Side-chain changes in a minibinder against a Rhodobacterales OmpA protein

An arginine on a helix of the target stood at the center of this site, surrounded by aromatic rings and acidic side chains from the binder. The target was the cell envelope biogenesis protein OmpA from Rhodobacterales, possibly a single domain of it, and the binder was a helical miniprotein of 73 residues. All structures and effects on binding were predicted by computation, and none was measured in an experiment.

Target sequence: MDDGAEGYMSPHLTPEGLPVCRQGPTCGTLNTDQFFGTDQHRIDARGRARLLNFFRSSEATVFSIAGHTDARASDAYNLRLSQRRANAVAAIVREAGKQVSQSVGYGERKPRATNNTAEGMSQNRRVEIICVR

Starting binder: QNLLEQYWKVFDKFFDAKEEGKDLKELLEKFIKKYSGKLREFVEEMLEAYNKYKDDPKKLSNAIVEIYIRFQQ

This is the structural model for those sequences.
Amino acid sequence: MDDGAEGYMSPHLTPEGLPVCRQGPTCGTLNTDQFFGTDQHRIDARGRARLLNFFRSSEATVFSIAGHTDARASDAYNLRLSQRRANAVAAIVREAGKQVSQSVGYGERKPRATNNTAEGMSQNRRVEIICVR
Amino acid sequence: QNLLEQYWKVFDKFFDAKEEGKDLKELLEKFIKKYSGKLREFVEEMLEAYNKYKDDPKKLSNAIVEIYIRFQQ
């Protein structure tokens, strides 16, 4: 399926690869706890290596990056943290020789799960990687 | 660089200054003198929000966030 858009795009996560989609659903999601320290926006050497491998092995050439948090801190704090995290991932996209169309932090404003449980908050602590082209 | 990056940098500098207890009115007035076009409009709305909510730091923060989100669209 060339565009991968039959109803939904639910990538199956592995370290080596996520399905590539020409028309823009999420092609990767990283849990920020695994790539960033608490309240940090720097990616350690192991996380950088994993992301470089992912981007270099992807068929996509242009990515959009969206940062998200859970709802425990203020809206302004979370917007700033998520934007900085999105920017850190975007820098790695460029290091991999790929293009970034957009790098946006949404803070807590676009939850994927409830913020009332630890499991839901963990799902919200993420960076979404969108394969644009 | 592009306009969305400029909105982000101004937004970030505002909250840095707020956390450091700096004079926010002075900061915004300097930005208004420095910028033109849409970026100036952004800062002008921030100053309007400051004037309206300067005695309520939580309402001020919320107003600045809502302005930022709207300009990012």

On binder helix 1, Trp8, Phe11 and Phe15 lay against that arginine, target Arg80, while Asp12, Asp16 and Glu19 formed salt bridges with it. On binder helix 4, Val65 and Ile69 touched target Leu79, and Glu66 paired with target Arg109. Throughout, residues numbered 74 or higher belong to the target and the rest to the binder. Each variant was made from and compared with the reference, the best design up to that point, initially the starting binder.

1. Trp8Leu with Ile69Val was predicted to be strongly deleterious. Trp8 had spanned target Arg80, Gln83 and Arg84, and Ile69 had rested on Leu79 and Arg109. The binder now sat in a different pose, with Leu8 at Asn87 and Val69 at Gln102 and Val104. Shrinking both side chains may have removed packing that held the original arrangement.

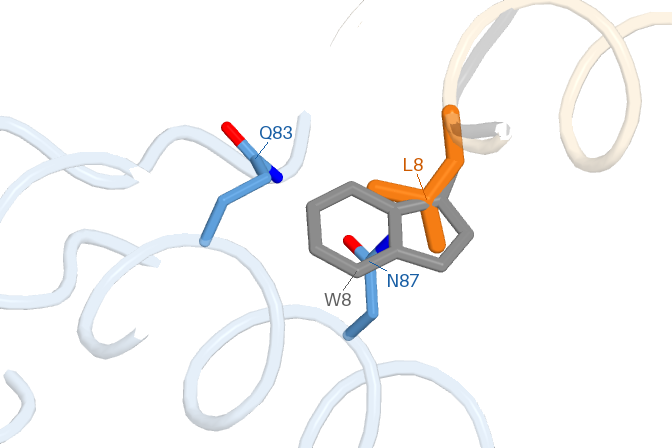
Trp8Leu near target Gln83 and Asn87, with the old binder laid onto the new pose, the old side chain in gray, the new one in orange and target residues in blue. The close-ups each come from a single predicted structure, whose polar contacts are dashed; some don't hold up in repeat predictions, and the text doesn't count them.

2. Val65Tyr with Glu66Asp was expected to reduce affinity greatly. Val65 had fitted against target Asp75, Ala76 and Leu79, while Glu66 had bridged to Arg109 despite the nearby negative charge of Asp75. The variant could not be placed reliably, so crowding by tyrosine and the shorter reach of aspartate remained only possible causes.

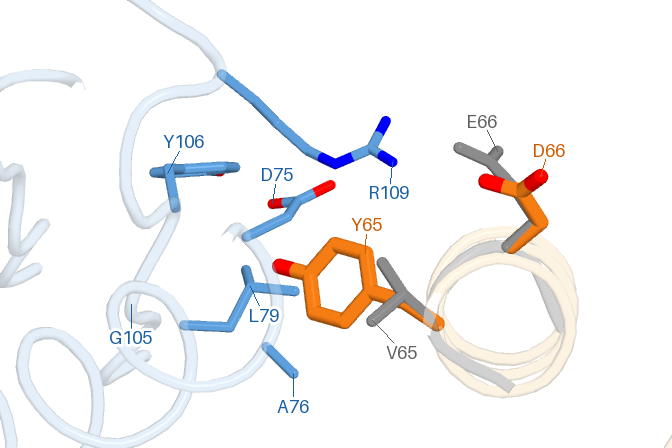
Val65Tyr and Glu66Asp, laid onto the earlier design's pose, with target Asp75, Ala76, Leu79 and Arg109.

3. Glu19Gly was predicted to be neutral, and the reference was kept. The salt bridge to target Arg80 disappeared, and glycine made no lasting contact in its place. That bridge seemed dispensable, perhaps because Asp12 and Asp16 already supplied negative charge around the same arginine.

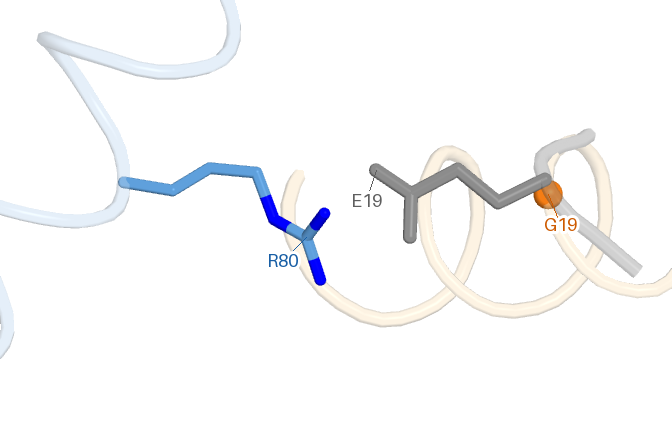
Glu19Gly beside target Arg80.

4. With Phe15Met, predicted affinity decreased. The phenylalanine had covered both Ala76 and Arg80 of the target, whereas methionine reached only Arg80. In this setting, the flexible chain probably fell short because it left the small, nonpolar Ala76 less well covered.

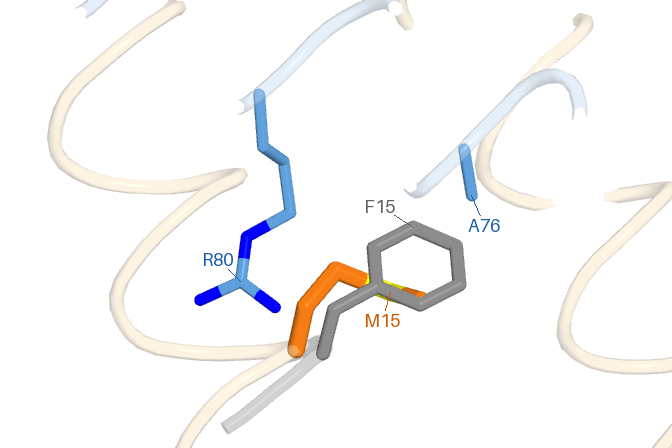
Phe15Met with target Ala76 and Arg80.

5. Phe11Leu and Glu19Met together lowered predicted affinity sharply. Leu11 kept the contact with target Leu79 but lost Arg80, and Met19 gave up the salt bridge there. Helix 4 also adjusted: Val65 replaced Ile69 against Arg109, and Tyr68 reached Leu79 and Gln83. Since losing the Glu19 bridge had been tolerated, the missing ring at position 11 was the likelier cause, though it was not tested alone.

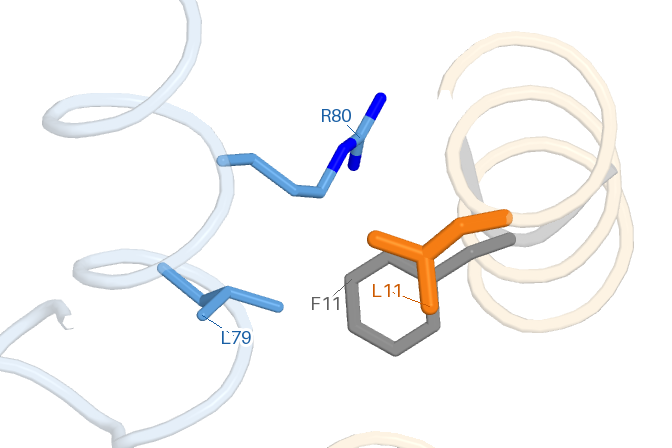
Phe11Leu with target Leu79 and Arg80.

6. The pair Trp8His and Phe15Lys was predicted to be highly deleterious. No dependable pose emerged to show the new contacts. Both original rings had lain against target Arg80. Histidine plausibly offered too small and polar a surface, while lysine would have brought a positive charge close to the arginine.

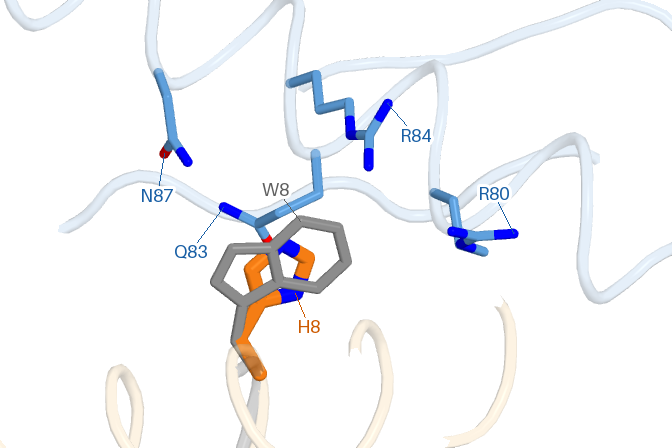
Trp8His, laid onto the earlier design's pose, with target Arg80, Gln83, Arg84 and Asn87.

7. Trp8Ser with Glu19Ala produced a large decrease in predicted affinity, and the binder's placement was again uncertain. Serine could hardly have covered the surface that tryptophan occupied across target Arg80, Gln83 and Arg84. Given the neutral result for glycine at position 19, suspicion fell mainly on position 8.

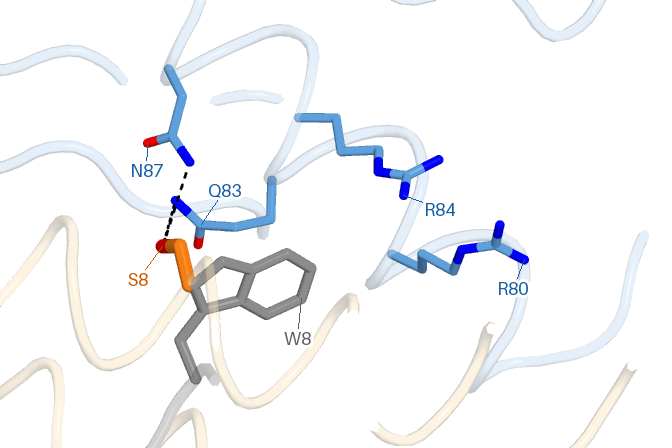
Trp8Ser with target Arg80, Gln83, Arg84 and Asn87.

8. Phe11Trp plus Phe15Leu was expected to reduce affinity substantially. Trp11 still met target Leu79 and Arg80, but Leu15 no longer reached Ala76. The pose shifted, and Ile69 came away from Leu79. Enlarging one side chain while shrinking its neighbor a helical turn away may have spoiled the fit of this face, although their effects could not be separated.

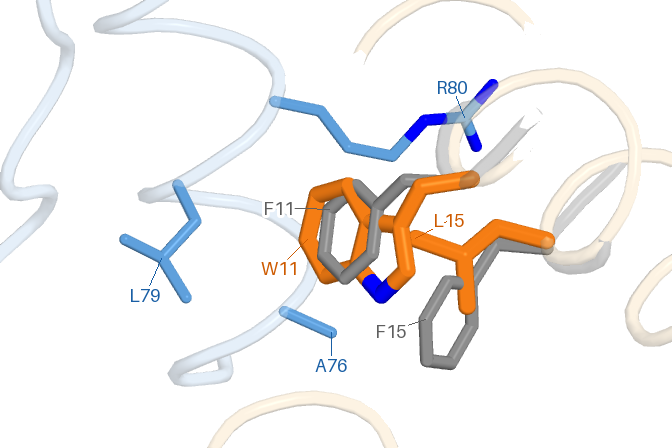
Phe11Trp and Phe15Leu with target Ala76, Leu79 and Arg80, the old binder laid onto the new pose.

9. For Phe11Val with Val65Thr, predicted affinity fell steeply. Val11 made no persistent contact where phenylalanine had joined target Leu79 and Arg80. Thr65 kept Leu79 but traded Asp75 and Ala76 for Arg109. New hydrogen bonds, from Tyr68 to Gln83 and from Gln72 to Gln102, apparently could not make up for the lost nonpolar packing.

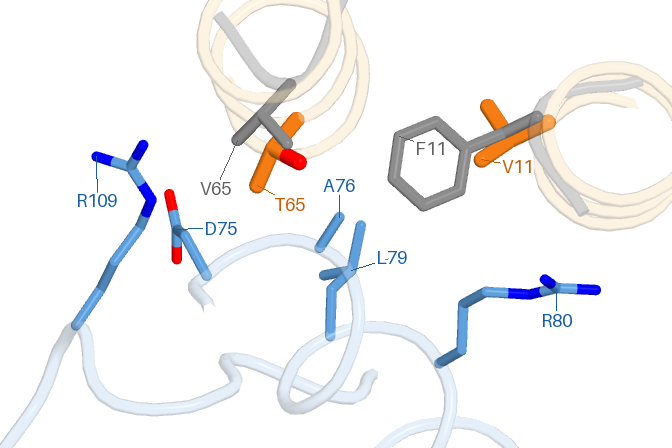
Val65Thr and Phe11Val with target Asp75, Ala76, Leu79, Arg80 and Arg109.

10. Trp8Phe with Ile69Val was predicted to be beneficial, and both changes entered the reference. Phe8 preserved the contacts with target Arg80, Gln83 and Arg84, while Val69 kept Arg109 but lost Leu79. Variant 1 differed only in having leucine at position 8, so phenylalanine was clearly preferred to leucine, probably because a flat ring lay well along those long side chains. Which change brought the gain over the starting binder was unresolved.

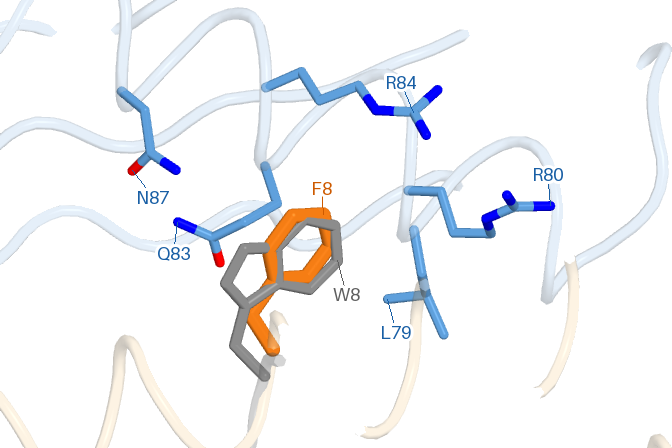
Trp8Phe among target Leu79, Arg80, Gln83, Arg84 and Asn87.

11. Phe11Tyr with Phe15Leu decreased predicted affinity relative to the new reference. In a shifted pose, Tyr11 left target Leu79 and Arg80 for Gln83, and Leu15 exchanged Ala76 for Leu79. Phe8 also lost Arg80, and Val65 lost Ala76. Hydrogen bonds appeared from Ser61 to Asp75 and from Asn62 to Arg109, but seemed a poor trade for the disturbed central packing.

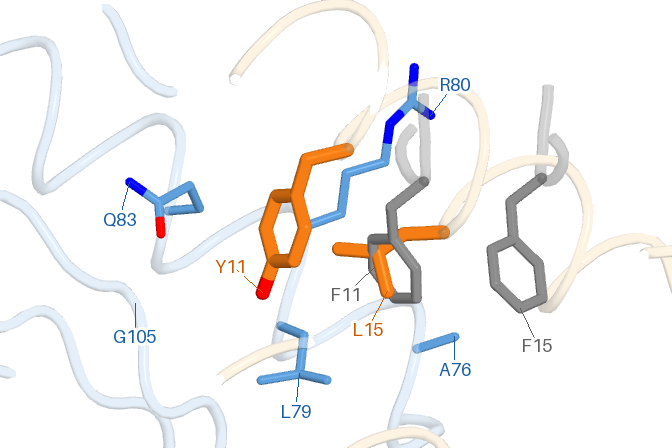
Phe11Tyr and Phe15Leu with target Ala76, Leu79, Arg80 and Gln83.

12. Phe8Tyr combined with Glu19Lys was predicted to be strongly deleterious. Tyr8 hydrogen-bonded to target Arg84 and the backbone of Arg80, but its ring no longer rested on Arg84. Lys19 found no stable partner and replaced an acid that had paired with Arg80. Either the added hydroxyl or the charge reversal could have been responsible.

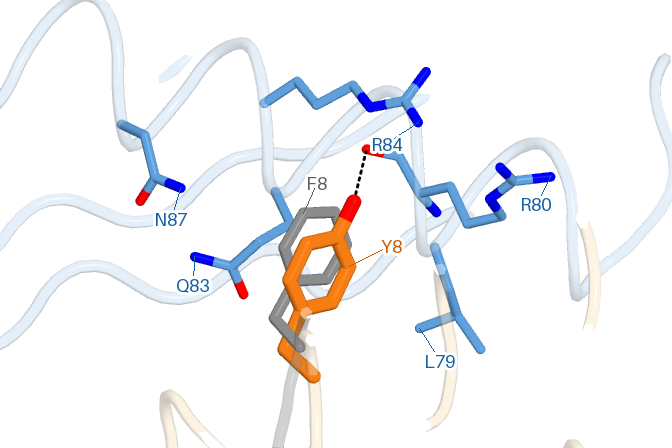
Phe8Tyr with target Leu79, Arg80, Gln83, Arg84 and Asn87.

13. Phe8Tyr alone was also expected to reduce affinity greatly, so the hydroxyl was sufficient for a large loss. Tyr8 again bonded to the backbone of target Arg80, but its ring now lay only against Gln83, having left Arg80 and Arg84. Accommodating the polar group probably drew the ring out of position and cost more than the hydrogen bond returned.

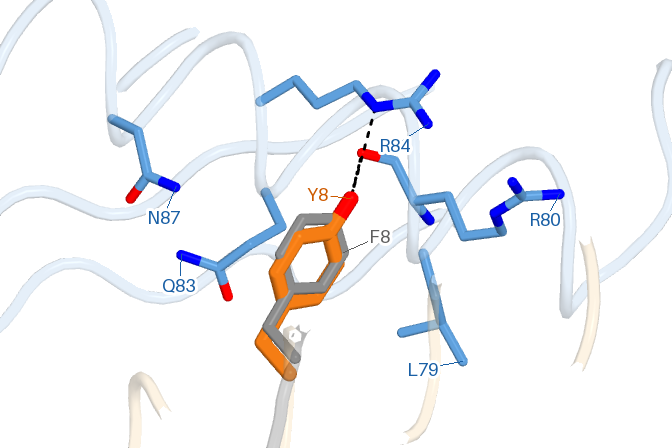
Phe8Tyr amid target Leu79, Arg80, Gln83, Arg84 and Asn87.

14. With Glu5Gln, predicted affinity increased, and the change was carried forward. Glu5 had made no consistent contact, whereas Gln5 hydrogen-bonded to target Asn87 and to both the side chain and backbone of Ser103. An amide can donate as well as accept hydrogen bonds, unlike a carboxylate, which likely let it link the target's helix and adjacent strand without disturbing the center.

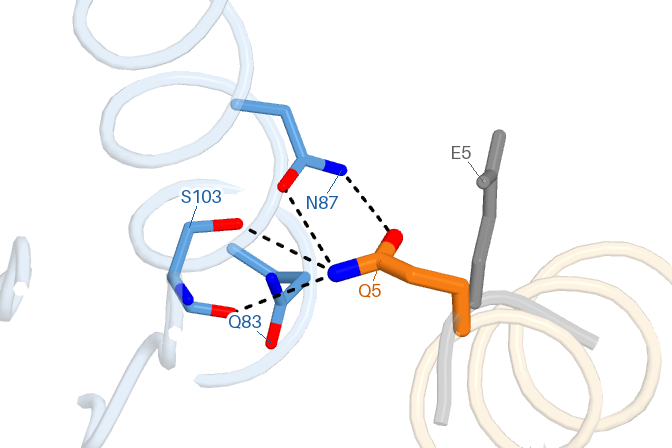
Glu5Gln with target Gln83, Asn87 and Ser103.

15. Phe15Met with Ser61Glu was expected to enhance affinity, and this variant became the reference. Met15 retained both target Ala76 and Arg80, and Glu61 leaned on Ala76 where serine had had no regular contact. Phe11 also gained Ala76, Leu4 reached Gln102, and Val69 met Leu79. Phe15Met alone had been deleterious in the predictions for variant 4, so its effect appeared to depend on context. Glu61 may have helped enclose Ala76, but the reference had also changed in between.

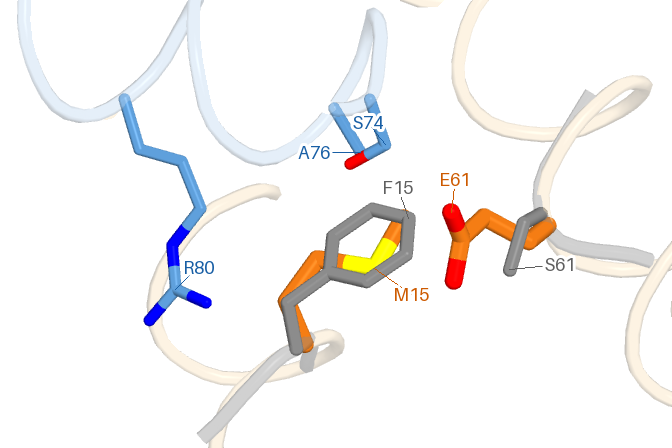
Phe15Met and Ser61Glu with target Ser74, Ala76 and Arg80.

16. Phe8Leu with Val69Ile caused a large drop in predicted affinity. Phe8 had covered target Arg80, Gln83 and Arg84, and Val69 had touched Leu79 and Arg109, but the variant had no trustworthy pose for comparison. Leucine at position 8 had now fared poorly alongside either valine or isoleucine at 69, which pointed to the missing ring.

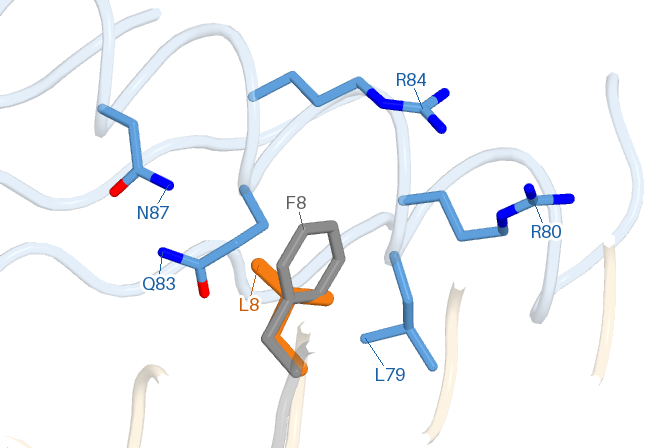
Phe8Leu, laid onto the earlier design's pose, with target Leu79, Arg80, Gln83, Arg84 and Asn87.

17. Leu4Trp with Glu66Gln was predicted to be deleterious. Trp4 extended from target Gln102 onto Ser103, while Gln5 lost its hydrogen bonds to Asn87 and Ser103. Gln66 removed the like-charge pairing with Asp75, but only grazed Arg109 instead of forming a salt bridge. The bulky indole may have displaced Gln5, and the lost bridge may have added to the cost.

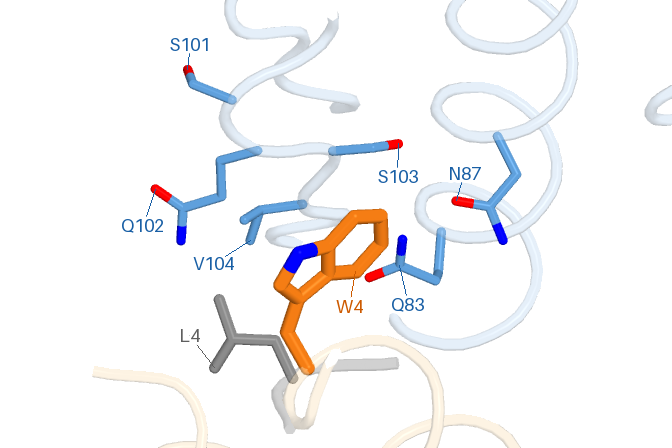
Leu4Trp near target Asn87, Gln102, Ser103 and Val104.

18. Met15Ile and Gln72Phe together were expected to reduce affinity severely. Ile15 held target Arg80 but not Ala76. Phe72 kept Val104 and added Gln83, yet could not form the hydrogen bond that Gln72 had made to the backbone of Gly105. Leu4 also parted from Gln102, and Gln5 from Ser103, suggesting a poorer fit at both Ala76 and the strand.

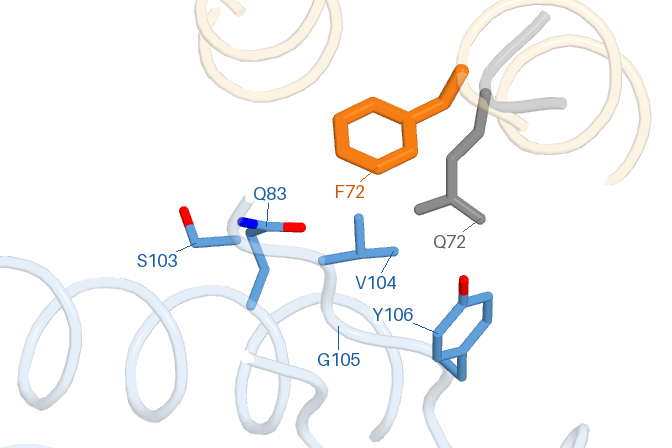
Gln72Phe with target Gln83, Ser103, Val104, Gly105 and Tyr106.

19. Val65Asp was predicted to be highly deleterious. Valine had nestled against target Asp75, Ala76 and Leu79, whereas aspartate touched only Ala76. The pose shifted, and although Asp16 gained a salt bridge to Arg84, Leu4 lost Gln102 and Gln5 lost its bonds to the Asn87 and Ser103 side chains. A carboxylate was probably ill suited to lie between a leucine and another acid.

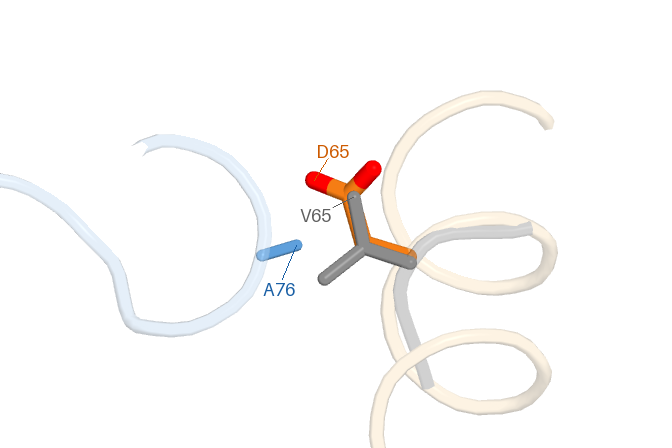
Val65Asp with target Ala76, the old binder laid onto the new pose.

The best design overall was variant 15, which carried Glu5Gln, Trp8Phe, Phe15Met, Ser61Glu and Ile69Val. Its predicted affinity was far higher than that of the starting binder, and its interface was modelled with confidence.

Final binder: QNLLQQYFKVFDKFMDAKEEGKDLKELLEKFIKKYSGKLREFVEEMLEAYNKYKDDPKKLENAIVEIYVRFQQ

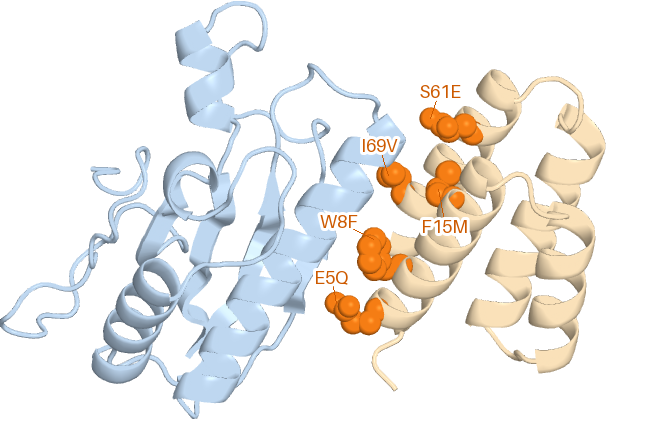
The whole final complex, with the target in pale blue, the binder in pale orange and the side chains that differ from the start as orange spheres.

The predictions favored a binder that surrounded target Arg80 with nonpolar surface and negative charge. Position 8 did best with an aromatic ring lacking a hydroxyl, with phenylalanine well ahead of leucine and tyrosine. Phenylalanine was also favored at 11, although it was only replaced alongside other changes. At 15, the preferred side chain reached both Ala76 and Arg80, as phenylalanine did and methionine did in the final setting. Asp12 and Asp16 supplied salt bridges but were never varied, while the bridge from Glu19 appeared expendable.

Around that center, the predictions favored a compact nonpolar residue at 65 against target Ala76 and Leu79, and a neutral amide at 5 to bond with Asn87 and Ser103. The best design also placed Leu4 on Gln102, Glu61 on Ala76, Glu66 and Val69 at Arg109, and Gln72 at the Gly105 backbone, though none of these was tested in isolation. The predictions argued against small or polar side chains at 8, an acid at 65, and new hydrogen bonds gained at the expense of packing on Ala76, Leu79 and Arg80.